An arginine sits on a helix of this blue light sensor protein from Chromobacteriaceae, offering a binder both a charged tip to pair with and a long stem to lean against. Around it lie hydrophobic side chains, a pair of aspartates and a lysine, and the site continues across a strand to the target's C-terminal end.

The target sequence is: MLVRLTYCSRAHKSIDSDLVDDIMIAARKYNPPQGITGVLCYSKDVFVQSLEGGRAEVNLLYQKLAHDPRHQCLTLLDYQEVEQRRFANWSMAEVMMEKLNASLLLRYSAQTRLDPFSLPGASTALLLEALAEAGSTQIRH

The starting design, an 80-residue minibinder, is: MLTLAEIAEIIQSIVRGRGGDVSVSLNSLLAEDPDASWLTAWVQADDATLREILSIPEFEVRLKRLDDDNWYRLDVRARR

Backbone model:
Amino acid sequence: MLVRLTYCSRAHKSIDSDLVDDIMIAARKYNPPQGITGVLCYSKDVFVQSLEGGRAEVNLLYQKLAHDPRHQCLTLLDYQEVEQRRFANWSMAEVMMEKLNASLLLRYSAQTRLDPFSLPGASTALLLEALAEAGSTQIRH
Amino acid sequence: MLTLAEIAEIIQSIVRGRGGDVSVSLNSLLAEDPDASWLTAWVQADDATLREILSIPEFEVRLKRLDDDNWYRLDVRARR
Repeated sequence: MLVRLTYCSRAHKSIDSDLVDDIMIAARKYNPPQGITGVLCYSKDVFVQSLEGGRAEVNLLYQKLAHDPRHQCLTLLDYQEVEQRRFANWSMAEVMMEKLNASLLLRYSAQTRLDPFSLPGASTALLLEALAEAGSTQIRH
Repeated sequence: MLTLAEIAEIIQSIVRGRGGDVSVSLNSLLAEDPDASWLTAWVQADDATLREILSIPEFEVRLKRLDDDNWYRLDVRARR
């Protein structure tokens, strides 16, 4: 059973490039053996992530994230059983939300800033799917 | 002149063709001005793979070793 899970959380300080490098490397080591694909977005001290894979593997990873000391306020935004992956080309893709075009954000938010703690979870999940699709269109893999 | 998406395709082909792993930053791929930004990628690659990438005359490359398992951050743009 294939699932897609979207959550947000808050880092203890502003997210810098060293932290992002560490997270990306950890995900690239962990995700492929578990059959997990996904997208990580971040802004200042907020993480937003979508994960795809088998139900057991994704649920276990979410439990591990709940005990990860690098963030707090873990909040499940969306969880769906799905028939196909949207992030198949991404063991983990990375997006800094401040670099996103404001008109793209307005498709999924009433505001030009992303606040995943106050947006509908489905809107946030659709944003991450759209970002992964746009990136995949740029690289014909 | 190479776009960031074209640079990403070349790096992925070289790295994956030698059995390595690569992830490309979506920020880089969604950039509107390729001359104003660098392609960022996280790669697992051996020395031969890195030399091949560094030898491409069209690439300007910045390299940072991230760990003992041959993981690197690359920042790449078209050389002018």

Every structure and binding outcome here comes from computation, with no experimental measurement behind it.

That arginine is target R28, and it starts out in a salt bridge with binder D21. The target has a D21 of its own, which meets binder W42, K64 and R73. Farther along, binder L26 and N27 lie against the target strand from A93 to M96, while the binder's first helix reaches the target's tail. A script picks the mutations, and each trial applies them to the template, meaning the best design so far.

Trial 1 makes D21F in the binder, and the modelled interface is plausibly less stable. The aspartate pairs with target R28, whereas phenylalanine only grazes it, and binder A5 also loses contact with target Q138. An aromatic ring can stack on arginine, but this spot seems better suited to a negative charge.

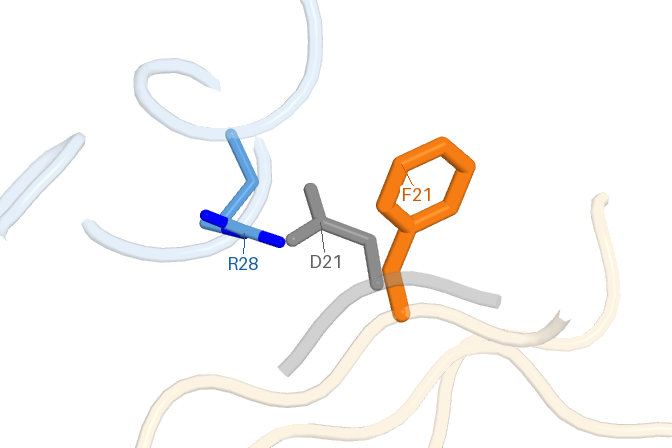
Binder D21F beside target R28, with the old side chain gray, the new one orange and the target blue. Throughout, dashed lines are the polar contacts of just the one model drawn; the description keeps to bonds found in a majority of the models.

Trial 2 combines L66H and R73Y, for a large loss of predicted affinity. In the template, binder L66 rests on target D21 and I25, and binder R73 forms a salt bridge with that aspartate. The variant has no reliable placement on the target. Losing either the hydrophobic contact or the charge pair could be responsible.

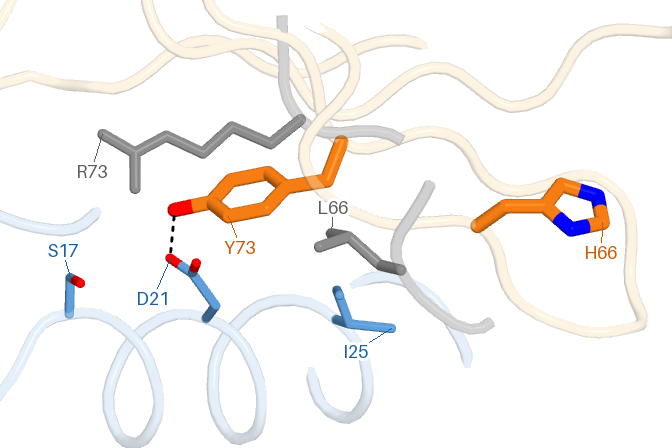
Binder R73Y and L66H with target S17, D21 and I25.

Were the binder to take on L26Y and R73Q, as in trial 3, the expected result would be much weaker binding. Binder L26 normally nestles among target W90, A93, V95, L131 and G135, where tyrosine may be too bulky. Glutamine also removes a positive charge facing target D21. No convincing complex emerges, and the two effects cannot be separated.

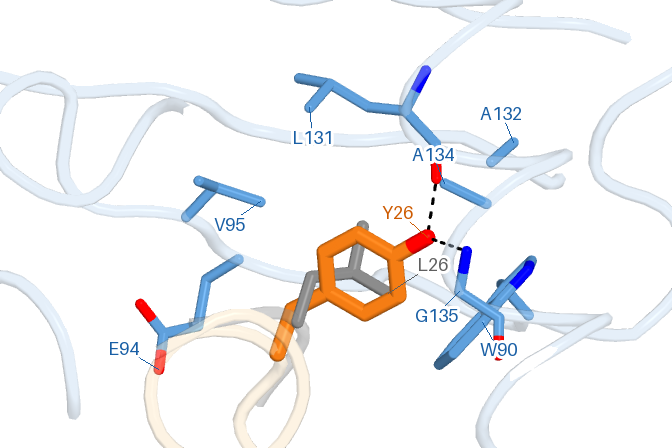
Binder L26Y among target W90, E94, V95, L131 and G135.

Trial 4 sets E9L, S25I, L26Y and L29W against the template, and predicted binding strongly favors the template. The mutations remove side chains that hydrogen-bond to target E94 and the backbone of target R140, and they replace two packed leucines with large rings. Crowding and lost polar contacts are both plausible, but the variant's position is too uncertain to tell.

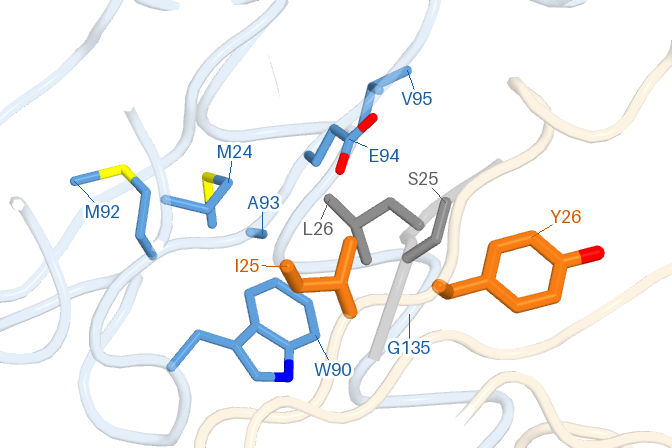
Binder L26Y and S25I near target W90, A93, E94 and V95.

With Q12R and L26K in trial 5, predicted binding holds about steady. Binder R12 finds no lasting partner. Binder K26 gives up the leucine's contacts but hydrogen-bonds to the backbone of target L131 and A132. A slim, flexible side chain may be able to trade packing for polar contacts here. The starting design remains the template.

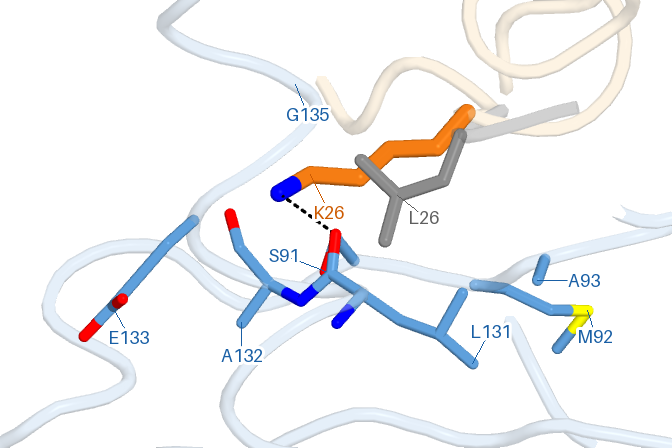
Binder L26K with target A93, L131, A132 and G135.

In trial 6, D69Q leaves the binder's computed hold on the target tighter. Oddly, it gives up a salt bridge with target K29, which the glutamine only brushes. Elsewhere, binder N27 gains a backbone hydrogen bond with target E94, and binder D67 settles against target I25. A small shift in seating may be the benefit, since the local contacts do not explain it. D69Q joins the template.

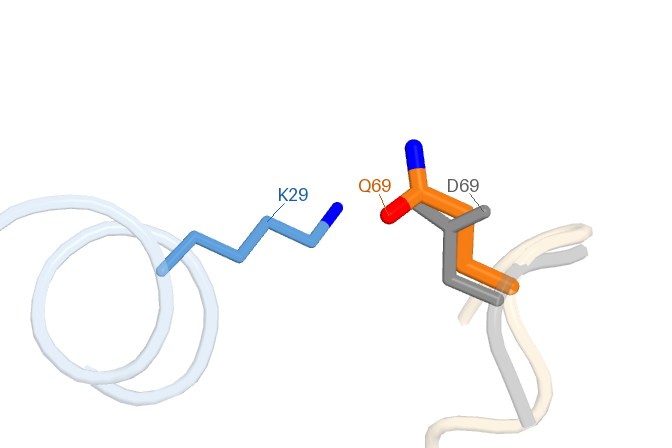
Binder D69Q next to target K29.

After R16N and A31E in trial 7, the modelled interface is plausibly less stable. The old residues only skim target H141 and K99, respectively, and neither replacement keeps a regular contact. The cost may be indirect: binder N27 loses its backbone bond with target E94, and binder L30 comes away from target L100 and L131.

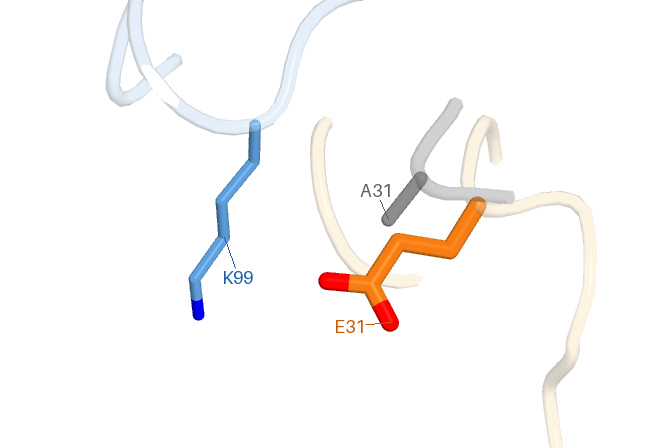
Binder A31E next to target K99.

Trial 8, W42Y, brings a loss of predicted affinity. Both rings hydrogen-bond to target D21 and lie against target M24. Tyrosine adds packing with target D21 and I25 but no longer reaches E94, and binder L26 loses touch with target L131. In this template, the broader tryptophan may better span the gap between the target's helix and strand.

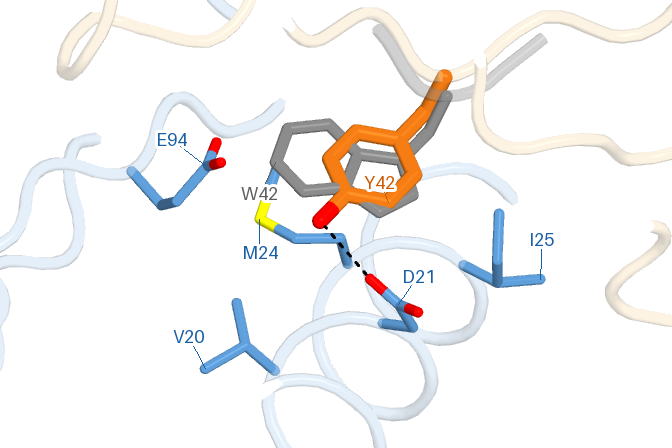
Binder W42Y with target D21, M24, I25 and E94.

Were the binder to adopt E9R and S23F, as in trial 9, binding would be expected to improve. Binder S23 touches target R28 and hydrogen-bonds to the M92 backbone, whereas phenylalanine spreads over target M24, I25 and R28. Binder position 9 exchanges target I139 and R140 for the backbone of Q138 and packing with H141. Covering the helix's hydrophobic patch is an appealing explanation, though neither mutation is tested alone. Both enter the template.

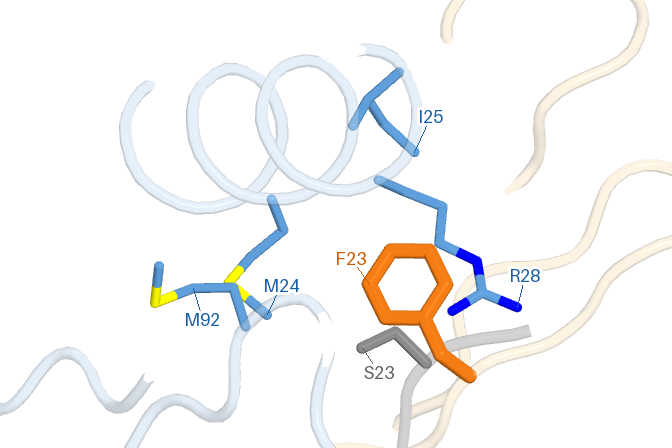
Binder S23F with target M24, I25, R28 and M92.

Trial 10 pits A8S, V24N, N27Y and W71Y against this template, which has a large advantage in predicted binding. Binder N27 hydrogen-bonds and packs along target E94 to M96, and tyrosine keeps none of that. Binder Y71 still covers target I25 and R28, while binder S8 and N24 make only glancing contacts. Losing the grip on the strand is the likeliest cause, although it is not isolated.

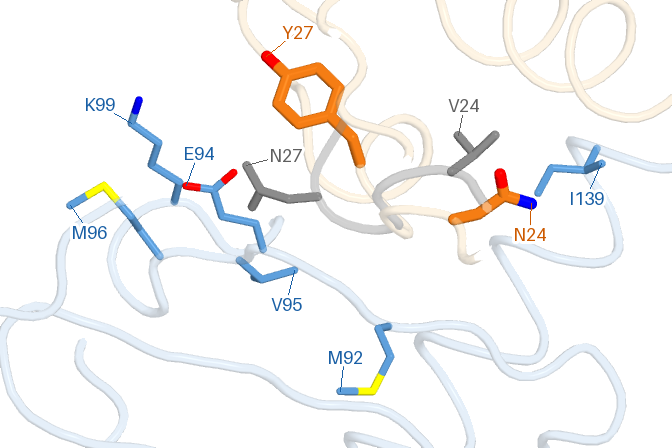
Binder N27Y and V24N with target M92, E94, V95, M96 and I139.

With W42R in trial 11, predicted binding weakens. Arginine looks well matched, forming salt bridges with target D21 and E94 while still touching M24 and I25. However, binder L26 loses its backbone bond to target E94, and binder N27 stops packing against that residue. The new charge pairs apparently do not make up for a broad, rigid ring.

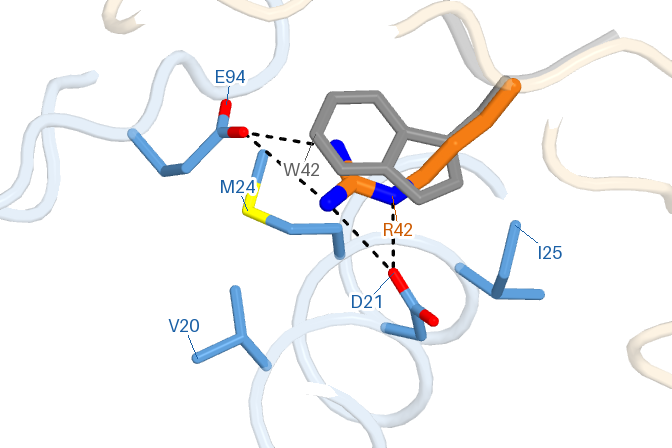
Binder W42R with target D21, M24, I25 and E94.

In trial 12, binder D21K leaves the computed hold far looser. The salt bridge with target R28 disappears, the lysine finds no stable partner, and binder F23 slips off target M24 and I25. Together with D21F, this suggests that removing the negative charge is costly and that a positive one adds repulsion from R28.

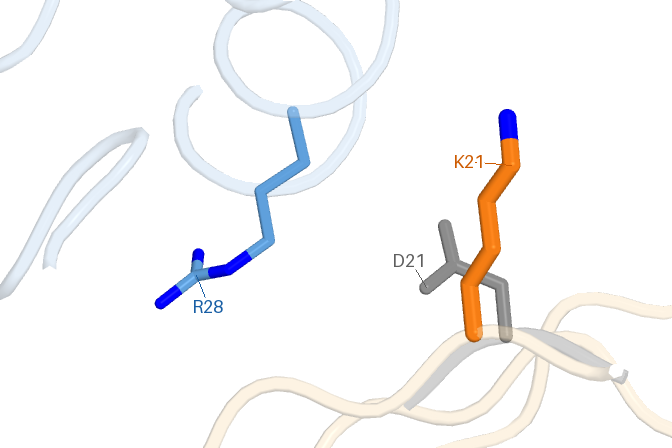
Binder D21K beside target R28.

After V22Q in trial 13, the modelled interface is plausibly far less stable. Binder V22 makes only slight contact with target R28, yet the variant cannot be placed with confidence. Direct contacts do not explain this. Valine favors strands, so it may help hold its binder neighbors D21 and F23 in position.

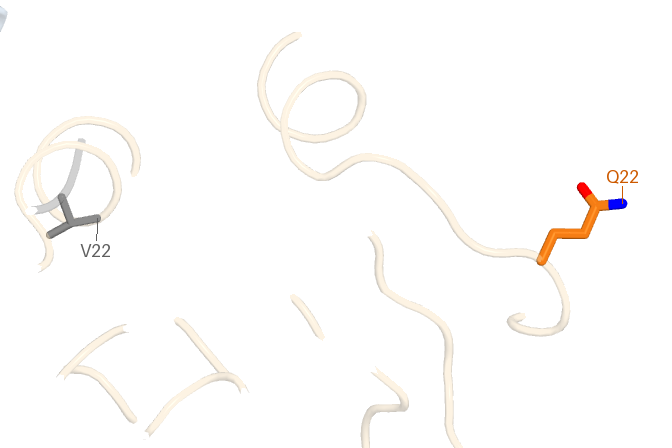
Binder V22Q, with the variant laid onto the earlier design's pose.

Trial 14 pairs L26F with W42V, and predicted affinity falls steeply. Phenylalanine puts a ring where leucine fits among target W90, A93, L131 and G135. Valine cannot supply the tryptophan's hydrogen bond to target D21 or match its reach. One spot may be overfilled and the other underfilled, though there is no dependable complex to confirm it.

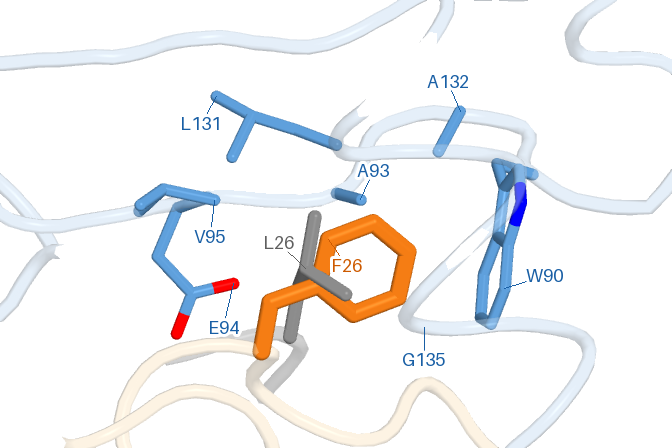
Binder L26F among target W90, A93, E94, L131 and G135.

Were the binder to carry A5G, R9L, V22R and V24M, as in trial 15, a large loss of binding would be expected. In the template, binder A5 and R9 engage target Q138 and H141, while the valines lightly touch target R28 and W90. The variant finds no clear docking position. Glycine in a helix and the loss of strand-favoring valines could both unsettle the binder's own fold.

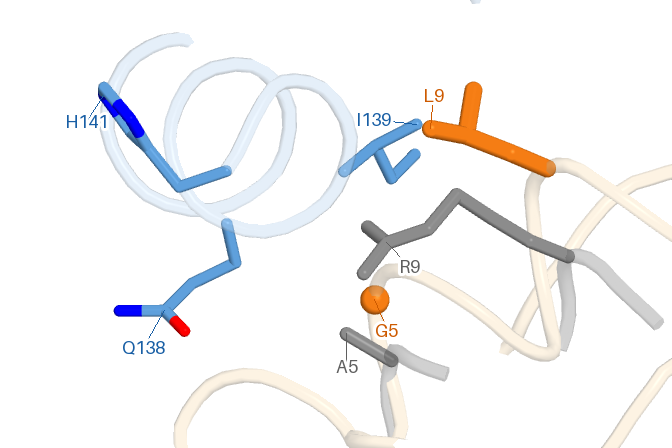
Binder R9L and A5G near target Q138, I139 and H141.

Trial 16 compares E32D plus I53V with the template, and predicted binding is roughly a tie. Binder E32 hydrogen-bonds to target N101, while the shorter aspartate hardly reaches it. Binder position 53 has no regular target contact in either form. The N101 bond appears dispensable in this setting, and the template stays unchanged.

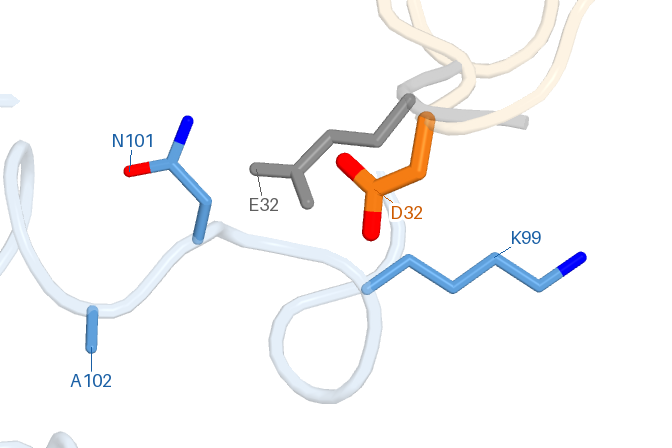
Binder E32D with target K99, N101 and A102.

With R9G, F23R, K64R and D67K in trial 17, predicted binding weakens sharply. Binder G9 lets go of the target's tail, and binder R23 keeps target M24 but leaves I25 and R28 for S91 and M92. Binder R64 preserves the salt bridges with target D18 and D21, while position 67 switches from target K29 to D22. Binder N27 also loses its contacts with target E94. Lost packing may outweigh the new polar contacts, but no single mutation can be blamed.

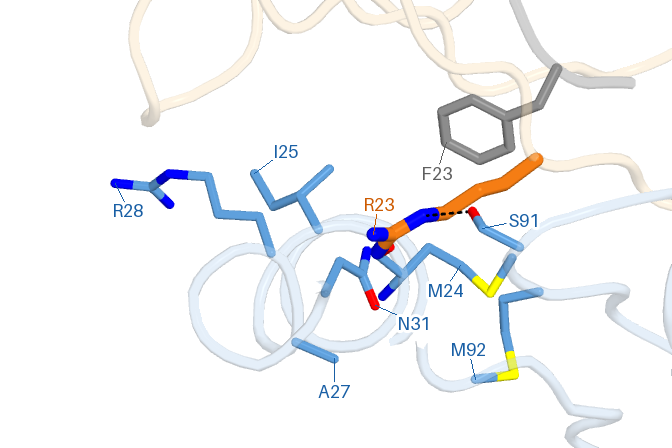
Binder F23R with target M24, I25, R28, S91 and M92.

In trial 18, L4F, L29F, W42Y and Q69D leave the computed hold tighter. Binder F29 packs against target Q138 as well as I139, and binder D69 restores the salt bridge with target K29. Binder Y42 keeps the hydrogen bond to target D21 but gives up E94, and binder F4 has no steady partner on the target. Elsewhere, binder V24 meets target I139 and binder E32 gains a backbone bond with target K99, while binder R9 loses its contacts with the tail.

Taken singly on earlier templates, tyrosine at binder position 42 and aspartate at 69 are each the less favored choice. The new phenylalanines may outweigh them, or the changed surroundings may alter their value. All four mutations are carried forward.

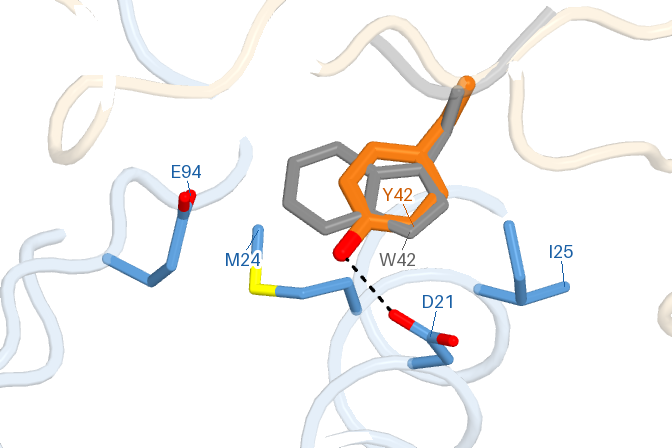
Binder W42Y alongside target D21, M24, I25 and E94.

This variant is the best design overall and is predicted to bind far better than the start. It carries L4F, E9R, S23F, L29F and W42Y, with position 69 back at its original aspartate.

Its sequence is: MLTFAEIARIIQSIVRGRGGDVFVSLNSFLAEDPDASWLTAYVQADDATLREILSIPEFEVRLKRLDDDNWYRLDVRARR

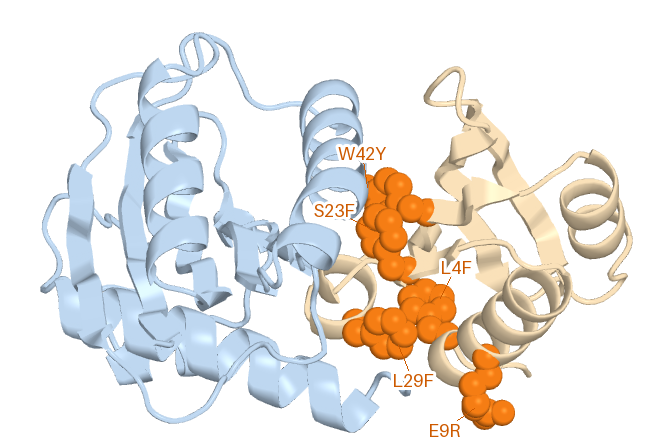
The whole final complex, with the target pale blue, the binder pale orange and side chains that differ from the start as orange spheres.

Along the target's helix, the predictions favor hydrophobic cover bordered by complementary charges. Binder F23, L66 and W71 cover the patch around target M24, I25 and R28, joined by an aromatic residue at 42 that can hydrogen-bond to target D21. Tryptophan wins the direct comparisons there, although the best design has tyrosine. An acidic residue at binder 21, facing target R28, is the best-supported charge preference. The best design also keeps binder K64 and R73 opposite the target's aspartates, and binder D67 and D69 opposite target K29, though position 69 need not be charged.

Along the target's strand and C-terminal end, the favored design has leucine at binder 26, a hydrogen-bonding asparagine at 27 and phenylalanine at 29. Lysine at 26 is tolerated in the one pairing tried. The predictions argue against phenylalanine or lysine at binder 21, replacing binder V22, and arginine at 42. More tentatively, since these changes come only in combinations, they disfavor aromatic rings at binder 26 or 27 and losing the positive charge at 73.